# Designing a minibinder against a Cryobacterium PDZ domain-containing protein

A lone tryptophan stands out among the residues of this binding site. It sits on a strand, between an arginine and a glutamine, in a PDZ domain-containing protein from Cryobacterium. The target sequence may represent just one domain of that protein.

Target: MDDGTKGDEFGYFEPIEPVVAALTAIFGGEPVMTTYEGIPSVDYDWSGVSIGTDGPAQRPTNPAIIMHVTAAEVHGIGIETVDGIQVGDPVAVLEVANPSHRWQRDGVEELVIKVNSVPVTPEDNERTFSVELRSCPSDGPVTEFAAPMKNFE

Starting minibinder, 91 residues: MEILRVEKDKPVELGTEDSNFRIKYVEINRRHYIVITELDSGKDSVAESNRLSNLRKILEFEVPDGKKYVAYIEFDENDPGIAYVEIYEKQ

Predicted structure:
């Protein structure tokens, strides 16, 4: 499963620890690890790319890993979606071509665009995972993307 | 019972006959959590959502004295910083 990095492929349903080790080697530095009181989340952050987990995957609907990207590159390594979308890209063409919605985030309008939707399993066309692109403010460039994002509960 | 409007990072408290709870709404990397803490014991009960569904989240939990509760959680459709929580004692 491609998570927007080049050179290596990782699955969102893999345990997080080997993925942290692989990304640490790729980016050339230890992440900042964050835990949260009262919440079973752990996040690993390389300043522009982070991954987090709430525990082992519960297939087919609950991935172990969620990736969040806020920079076009980290330590000289470019980060993009499978279609080549990066943080900093303009949103206008993407908004026309893809499902999107707008909402208020801390008093600022945010645009959310869903790309690269895939079914939860090959047999399940009703439930999908997507890459979510966001721009905040909504008339600015892509400020971040995250995957996998559920289109179902 | 009473619908609590919970703003992100602004905990609210709710008292029942036997228990006091703190309800906290936290967003971490686009993951959305409602954390209900029973104050006497410090026990946390946590629900997670990606907020893209109109469905209520249901969280069943038990306090140390054995009483059981159910929480119904909805997230504001237009403001990602707002959630609504109702807590009922199970009979």
């Amino acid at each position: 499963m491609d998570d927007g990095t080049k050179g290596d492929e990782f699955g969102y349903f893999e345990p997080i620890e080997p993925v942290v080790a692989a990304l640490t080697a790729i980016f050339g530095g230890e992440p900042v690890m964050t835990t949260y009181e009262g919440i079973p989340s752990v996040d690993y952050d390389w300043s522009g790319v982070s991954i987090g987990t709430d525990g082992p995957a519960q297939r087919p609907t609950n991935p172990a890993i969620i990736m969040h990207v806020t920079a076009a590159e980290v330590h000289g390594i470019g980060i993009e979606t499978v279609d080549g979308i990066q943080v900093g890209d303009p949103v206008a063409v993407l908004e026309v071509a893809n499902p999107s919605h707008r909402w208020q985030r801390d008093g600022v309008e945010e645009l959310v665009i869903k790309v690269n939707s895939v079914p939860v399993t090959p047999e399940d066309n009703e439930r999908t995972f997507s890459v979510e692109l966001r721009s905040c403010p909504s008339d600015g460039p892509v400020t971040e993307f995250a995957a996998p994002m559920k289109n179902f509960e | 019972m009473e619908i609590l409007r919970v703003e992100k990072d602004k905990p609210v408290e709710l008292g029942t006959e036997d228990s006091n709870f703190r309800i906290k709404y936290v967003e971490i990397n686009r993951r959305h959590y409602i954390v209900i803490t029973e104050l006497d014991s410090g026990k946390d009960s946590v629900a997670e959502s990606n907020r893209l569904s109109n469905l209520r989240k249901i969280l069943e939990f038990e306090v140390p004295d054995g009483k059981k509760y159910v929480a119904y959680i909805e997230f504001d459709e237009n403001d990602p910083g707002i959630a609504y929580v109702e807590i009922y004692e199970k009979q």

Every structure here is a prediction, and every statement about binding is deduced from those structures, with nothing measured. Each trial makes one or more swaps in the reference, meaning the best design so far, and is judged against it.

## Trial 1: Val26→Gly/Asp79→Glu

With Val26→Gly/Asp79→Glu, predicted affinity falls. In the reference, Val26 on the binder's third strand rests against target Ile39, while loop residue Asp79 only grazes target Gln104. The variant cannot be placed confidently. Glycine removes a hydrophobic side chain and tends to loosen strands, a plausible cost, though either swap could be responsible.

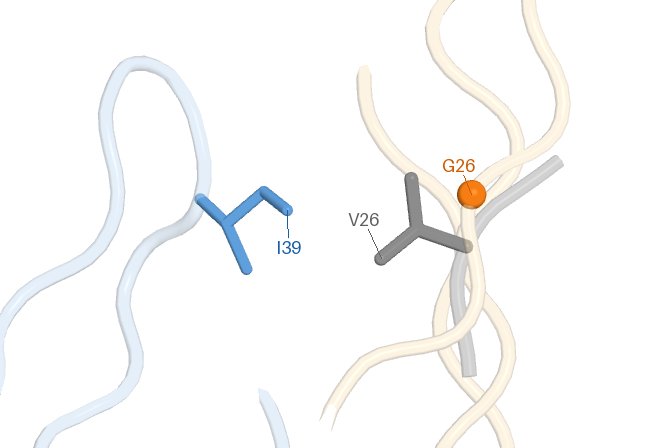
Val26→Gly beside target Ile39, with the old side chain gray, the new one orange and target residues blue in all close-ups. Dashes in these pictures mark polar contacts in a single prediction; only those that persist from model to model count as bonds in the text.

## Trial 2: Arg30→Glu/Arg51→Tyr/Asn78→Ile

The Arg30→Glu/Arg51→Tyr/Asn78→Ile variant is less likely to bind, by the model. All three positions lie in binder loops. Arg30 forms a salt bridge with target Glu144, despite lying against the like-charged Arg134. Arg51 and Asn78 use their backbones to hydrogen-bond with target Glu153 and Gln104, respectively. No reliable arrangement emerges after the swaps, so repulsion between the new Glu30 and target Glu144 is only one possible cause.

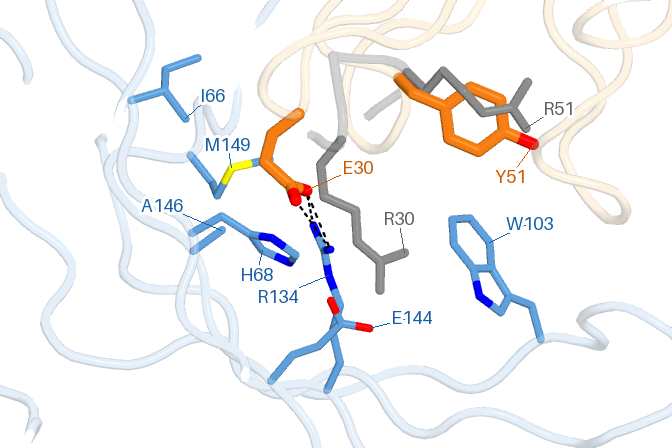
Arg30→Glu/Arg51→Tyr, with target residues including Trp103, Arg134 and Glu144.

## Trial 3: Glu27→Ala/Ser49→Met/Arg51→Asp

Predicted affinity also drops with Glu27→Ala/Ser49→Met/Arg51→Asp. On the binder's strands, Glu27 pairs with target Arg105 and Ser49 hydrogen-bonds to target Glu153, and neither replacement can do the same job. Asp51 would also put a negative charge near that glutamate. These are inferences, since the variant's position on the target is uncertain.

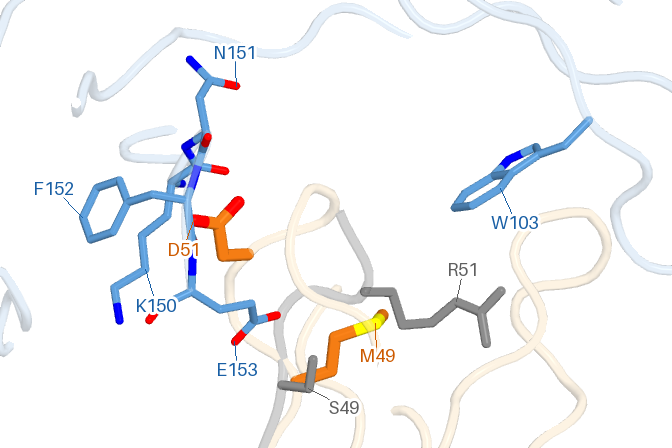
Arg51→Asp and Ser49→Met laid onto the earlier design's pose, with target Trp103 and Lys150 through Glu153.

## Trial 4: Val46→Ser/Asn54→Asp/Pro80→Ala

Val46→Ser/Asn54→Asp/Pro80→Ala raises predicted affinity sharply. Position 46, on the binder's fifth strand, only brushes the target before and after, and loop position 54 makes no lasting contact in either form.

The clearest change is at loop position 80. Proline lies against target Trp103, Gln104 and Arg105. Alanine keeps the packing on Trp103 and Arg105 and adds a backbone-to-backbone hydrogen bond with Gln104. Unlike proline, alanine has an amide hydrogen to donate, which may explain the gain, although the swap is not tested alone.

Elsewhere, binder Asn29 bonds to target Ser50, and binder Asp44 and Leu52 settle against target Gly38 and His101. All three swaps enter the reference.

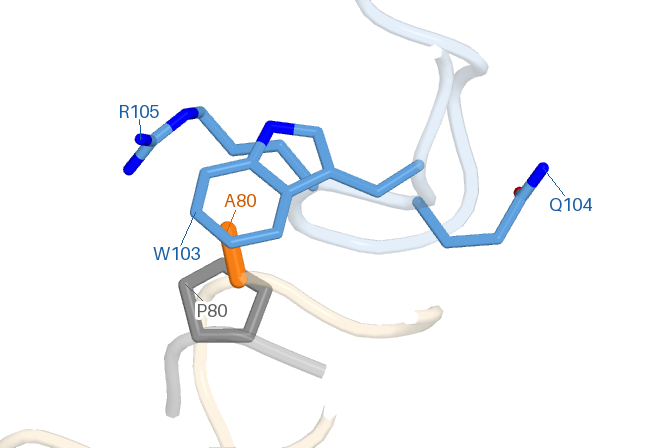
Pro80→Ala beside target Trp103, Gln104 and Arg105.

## Trial 5: Asp44→Leu/Ala80→Arg

After Asp44→Leu/Ala80→Arg, predicted affinity falls steeply, and the model finds no dependable placement. Binder strand residue Asp44 had been resting on target Gly38. Arg80 would bring a long, positive side chain next to target Arg105, where alanine fits closely. Crowding and repulsion are plausible, but Leu44 may contribute too.

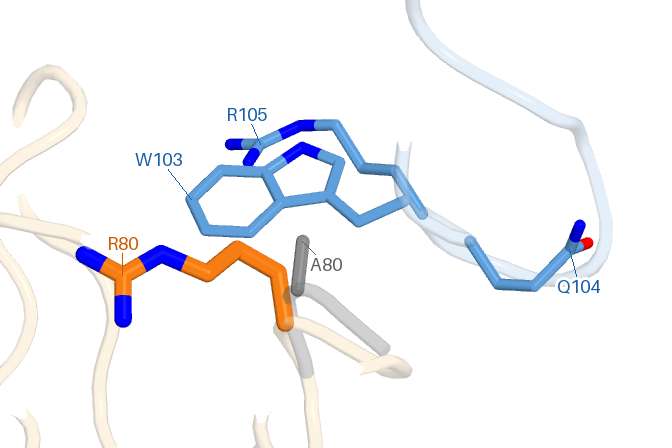
Ala80→Arg with target Trp103, Gln104 and Arg105.

## Trial 6: Arg31→Trp/Arg51→Tyr

By the model, Arg31→Trp/Arg51→Tyr makes the design less likely to bind. Arg31, on the binder's fourth strand, forms salt bridges with target Asp43 and Asp54 while packing on Ile66. Tryptophan keeps only the packing. Binder Tyr51 lies on target Trp103, as Arg51 does in the reference.

Binder Arg30 gains contact with target His68, and binder Asn29 loses its bond to target Ser50. The likeliest cost is leaving the target's aspartates without their positive partner.

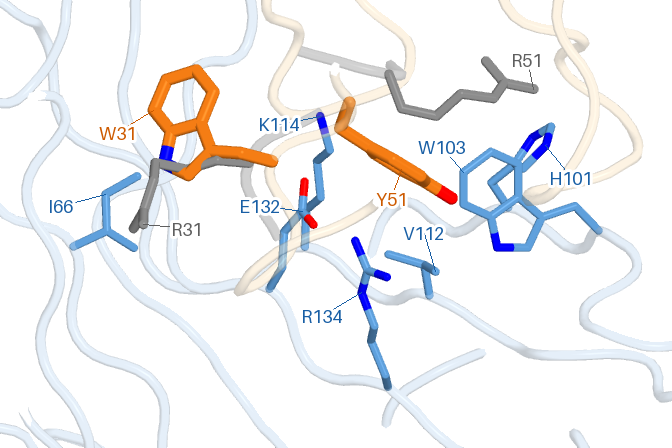
Arg31→Trp/Arg51→Tyr, with target residues including Ile66, His101 and Trp103.

## Trial 7: Leu52→Tyr/Asp79→Ser

Leu52→Tyr/Asp79→Ser lowers predicted affinity. Binder loop residue Leu52 sits on target His101 and Val112. Tyrosine keeps these, extends to Trp103 and Glu132, and hydrogen-bonds to Glu110. Binder position 79 remains at the fringe.

Meanwhile, binder Arg31 leaves target Ile66, and binder Asn50 loses its bond to the backbone of target Lys150. The larger ring may shift the binder, so extra contacts at one position need not help the whole interface.

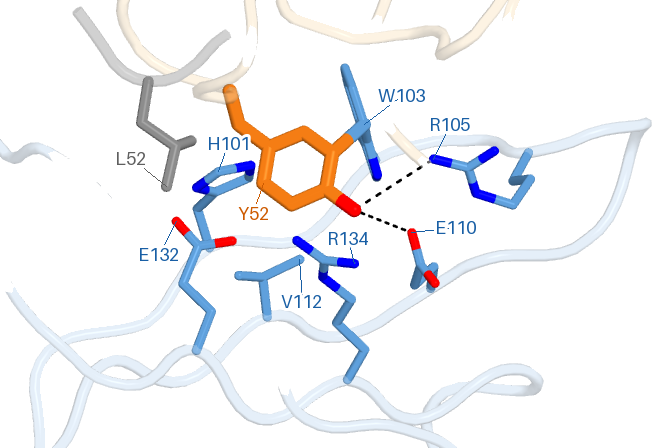
Leu52→Tyr among target residues including His101, Trp103, Glu110 and Val112.

## Trial 8: Ile28→Tyr/Asn29→Asp

A large fall in predicted affinity follows Ile28→Tyr/Asn29→Asp, and the binder's placement becomes uncertain. Ile28, on its third strand, packs against target Tyr36 and Ile39. Asn29, in the adjoining loop, hydrogen-bonds to target Asp43 and Ser50 and rests on His68. Aspartate lacks asparagine's donor group and would face another negative charge, while tyrosine may be too bulky. The two effects cannot be separated.

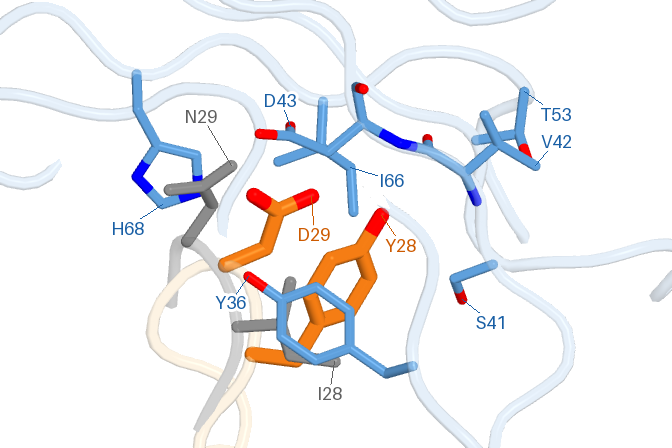
Ile28→Tyr/Asn29→Asp, with target residues including Tyr36, Asp43 and His68.

## Trial 9: Arg51→Trp/Asp79→Leu/Ala80→Gly

With Arg51→Trp/Asp79→Leu/Ala80→Gly, the design is far less likely to bind, by the model. In the reference, binder Arg51 and Ala80 both lean on target Trp103, with binder Asp79 just in reach. The variant has no trustworthy pose. Glycine can still make backbone hydrogen bonds, but it gives up the methyl group and makes the loop more flexible. The added bulk at position 51 could also matter.

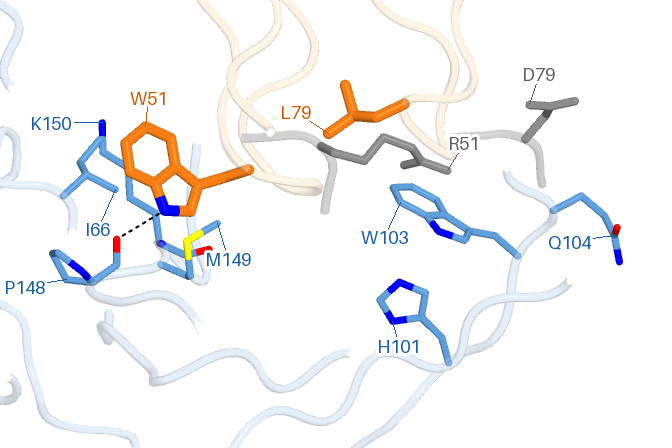
Arg51→Trp and Asp79→Leu, with target residues including His101, Trp103 and Gln104.

## Trial 10: Ala80→Glu/Gly81→Ala

Ala80→Glu/Gly81→Ala sends predicted affinity far down, again without a convincing placement. Glutamate might seem a good partner for target Arg105, but it may not fit where the binder's backbone meets target Gln104. Gly81 hardly touches the target, yet its flexibility may let the binder loop turn. Every replacement of Ala80 so far accompanies a large loss, though always alongside another swap.

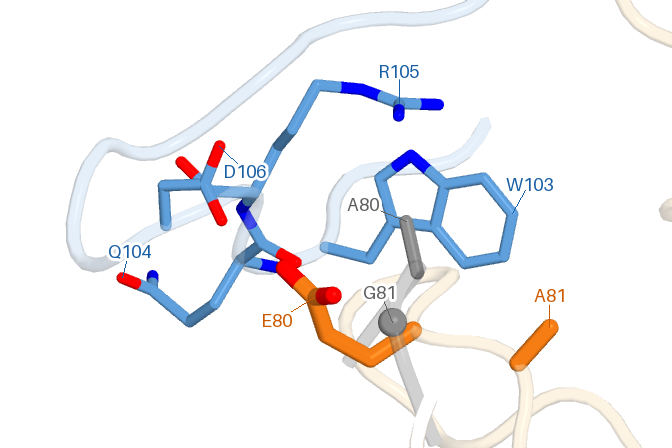
Ala80→Glu/Gly81→Ala laid onto the earlier design's pose, with target Trp103 through Asp106.

## Trial 11: Glu27→Ser/Arg51→Lys

Predicted affinity declines with Glu27→Ser/Arg51→Lys. Binder Ser27 is short and uncharged, so the salt bridge with target Arg105 disappears, and binder Lys51 does not hold arginine's contact with target Trp103. Either loss could count.

Elsewhere, binder Lys8 trades its position near target Arg105 for a salt bridge with Asp106. Binder Asn50 gains packing on target Met149 but loses its bond to Lys150, and binder Glu48 approaches the like-charged target Asp54.

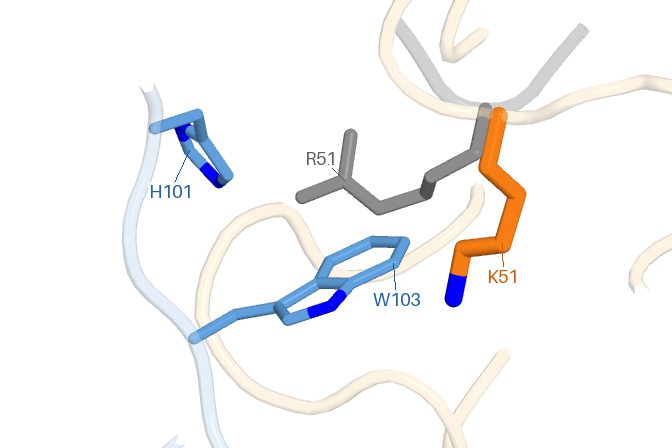
Arg51→Lys with target His101 and Trp103.

## Trial 12: Gly15→Ile

Gly15→Ile leaves predicted affinity essentially unchanged. Neither residue at this position on the binder's second strand stays in touch with the target. Binder Glu48 moves near target Asp54 and binder Asn50 meets target Met149, with no evident net effect. The swap is not kept.

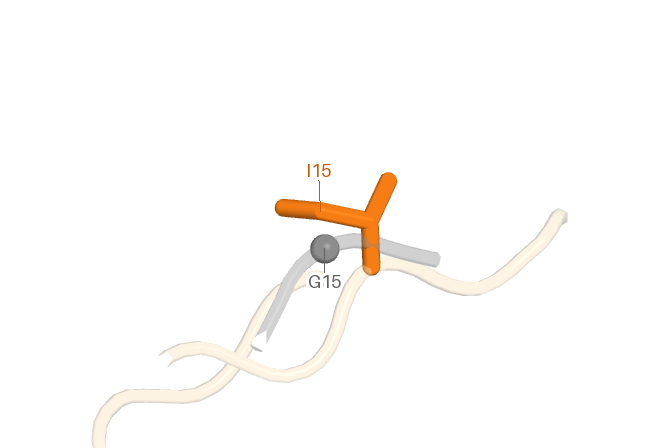
Gly15→Ile, with no target residue close enough to be drawn.

## Trial 13: Lys8→Arg/Ser53→Asn

The model rates Lys8→Arg/Ser53→Asn as more likely to bind. Both positions are in binder loops. Arg8 remains near the like-charged target Arg105 but adds a salt bridge with Asp106, perhaps helped by arginine's reach and broad charged group. At position 53, packing shifts from target Phe152 to Asn151. The salt bridge is an appealing explanation, but the swaps share the credit and both join the reference.

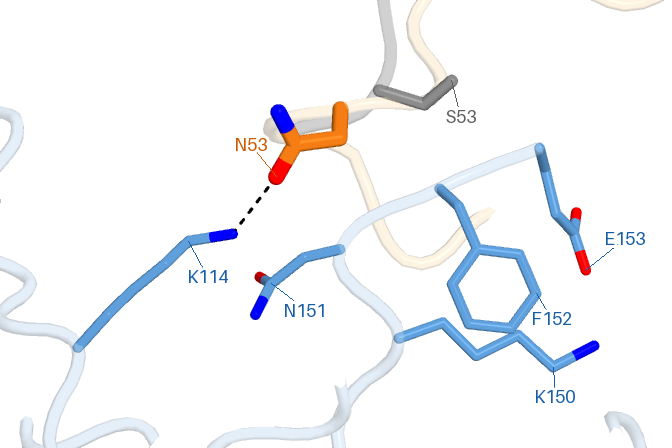
Ser53→Asn with target Lys114 and Lys150 through Glu153.

## Trial 14: Arg30→Phe

Predicted affinity rises with Arg30→Phe alone. In the reference, binder Arg30 forms salt bridges with target Glu110 and Glu144 but also presses against target Arg105 and Arg134. Phenylalanine instead packs among target His68, Glu132, Arg134, Glu144, Phe145, Ala146 and Met149. A neutral ring probably suits this patch because it covers nonpolar surface, including the stems of charged side chains, without charge repulsion.

Binder Glu27 now pairs with target Arg134. Binder Asn29 gives up its bond to target Ser50 for one to His68 and packs on Ile66, while binder Arg31 loses its bridge to target Asp43. Phe30 is carried forward.

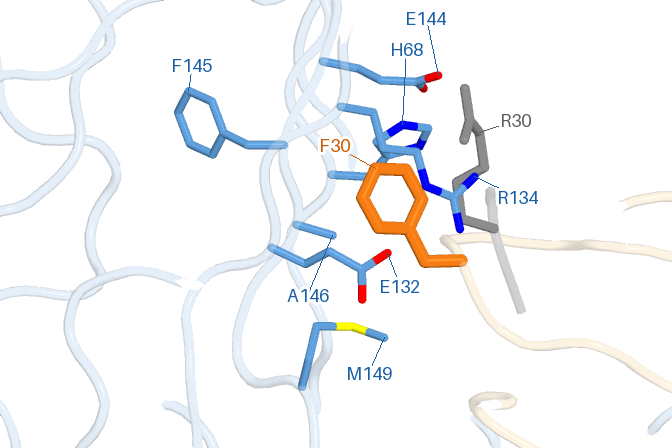
Arg30→Phe among target residues including His68, Arg134, Phe145 and Met149.

## Trial 15: Phe30→Leu/Tyr33→Phe

Phe30→Leu/Tyr33→Phe brings predicted affinity down. Leucine occupies the same patch but no longer reaches target Glu132 or Met149. On the binder's fourth strand, Phe33 still packs on target Ile39, but without the hydroxyl it cannot hydrogen-bond to target Ser41 and Asp54. Binder Asn29 also leaves target Ile66, and binder Glu48 nears target Asp54. Both swaps remove interactions, so both may contribute.

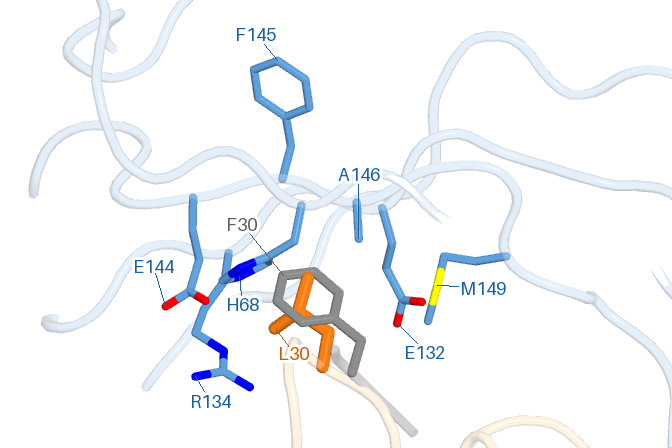
Phe30→Leu, with target residues including His68, Glu132, Arg134 and Met149.

## Trial 16: Ser46→His

With Ser46→His, predicted affinity holds about level. Binder Ser46 skims target Gly38 and Pro40, whereas histidine rests on Pro40. That gain may be offset as binder Val26 and Arg31 lose their packing on target Ile39 and Ile66, respectively. The reference keeps serine.

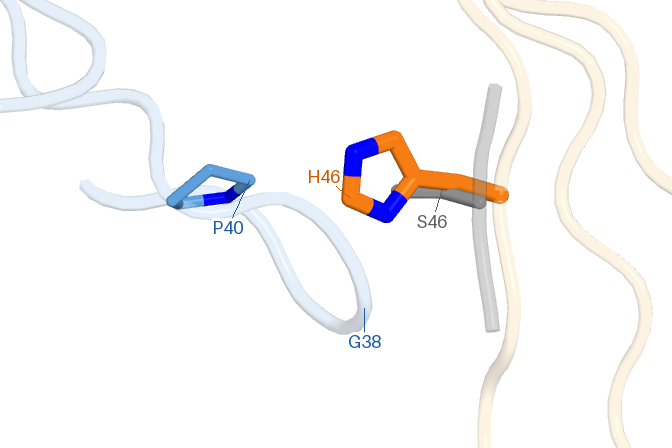
Ser46→His beside target Gly38 and Pro40.

## Trial 17: Val35→Asp/Arg51→Lys

Val35→Asp/Arg51→Lys makes the design more likely to bind, by the model. Asp35, on the binder's fourth strand, lies against target Gly38 and Ile39 just as valine does. Binder Lys51 preserves the contact with target Trp103, and binder Asp79 now packs on target Gln104.

These contacts do little to explain the gain. Lys51 also appears in the less favorable variant of trial 11, so its effect either depends on context or is outweighed by the accompanying swap. Both swaps pass into the reference.

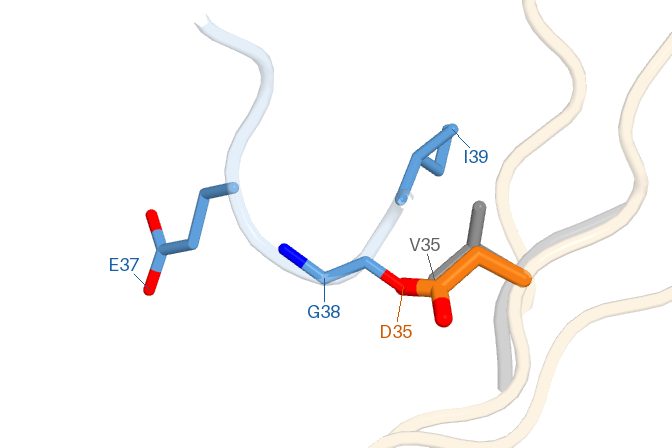
Val35→Asp beside target Glu37, Gly38 and Ile39.

## Trial 18: Phe30→Leu/Asn50→Arg

Under Phe30→Leu/Asn50→Arg, predicted affinity falls a long way. Binder Leu30 misses target Glu132, Phe145 and Met149. Binder loop residue Asn50 hydrogen-bonds to the backbone of target Lys150 and Phe152, and arginine abandons these bonds to lie on target Ile66 and Met149.

The neighbors rearrange too. Binder Arg31 switches from target Asp54 to Asp43, binder Tyr33 stops packing on target Asp54, and binder Asn29 trades target Ile66 for Ser50. Binder Lys51 meets target Asn151. The drop exceeds that of trial 15, which also has Leu30, suggesting that Asn50's bonds matter, although the backgrounds differ.

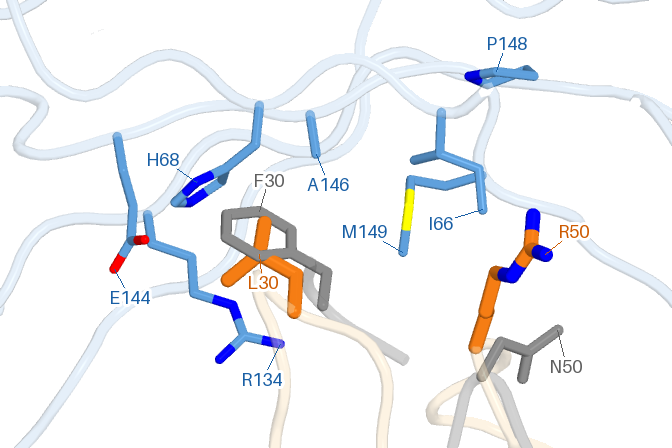
Phe30→Leu/Asn50→Arg, with target residues including Ile66, His68, Arg134 and Met149.

## The resulting design

The best design overall is the reference established in trial 17. It differs from the start by Lys8→Arg/Arg30→Phe/Val35→Asp/Val46→Ser/Arg51→Lys/Ser53→Asn/Asn54→Asp/Pro80→Ala. Its predicted affinity is far higher, and its interface is modelled with confidence.

Final sequence: MEILRVERDKPVELGTEDSNFRIKYVEINFRHYIDITELDSGKDSSAESNKLNDLRKILEFEVPDGKKYVAYIEFDENDAGIAYVEIYEKQ

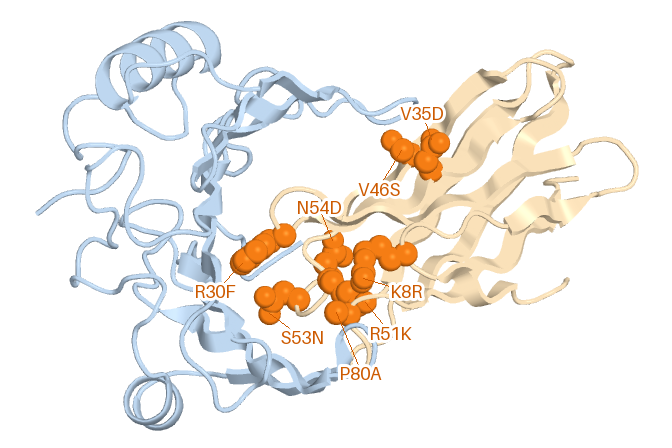
The whole final complex, with the target pale blue, the binder pale orange and side chains that differ from the start as orange spheres.

## What this target wants from a binder

The predictions favor an aromatic ring at binder position 30, in the patch around target His68, Arg134 and Met149. This is the only gain traced to a single swap. Beside target Trp103, they favor a small residue at binder position 80 that can pack and bond through its backbone to target Gln104, with binder Leu52 and Lys51 supplying further packing.

Around these, the favored designs match polar groups closely. Binder Glu27 faces target Arg105 and Arg134, binder Arg8 faces target Asp106, and binder Arg31 and Tyr33 engage target Asp54. Binder Asn29 hydrogen-bonds to target Asp43 and His68, and binder Asn50 to the backbone at target Lys150 and Phe152. Hydrophobic binder residues Val26 and Ile28 cover target Ile39 and Tyr36.

The predictions argue against proline, glycine or long charged residues at binder position 80, a negative charge at 29, a smaller side chain at 30, and trading the polar partners above for bulk, although this evidence comes from combined swaps. Binder positions 15 and 46 tolerate the larger residues tried, with no predicted benefit.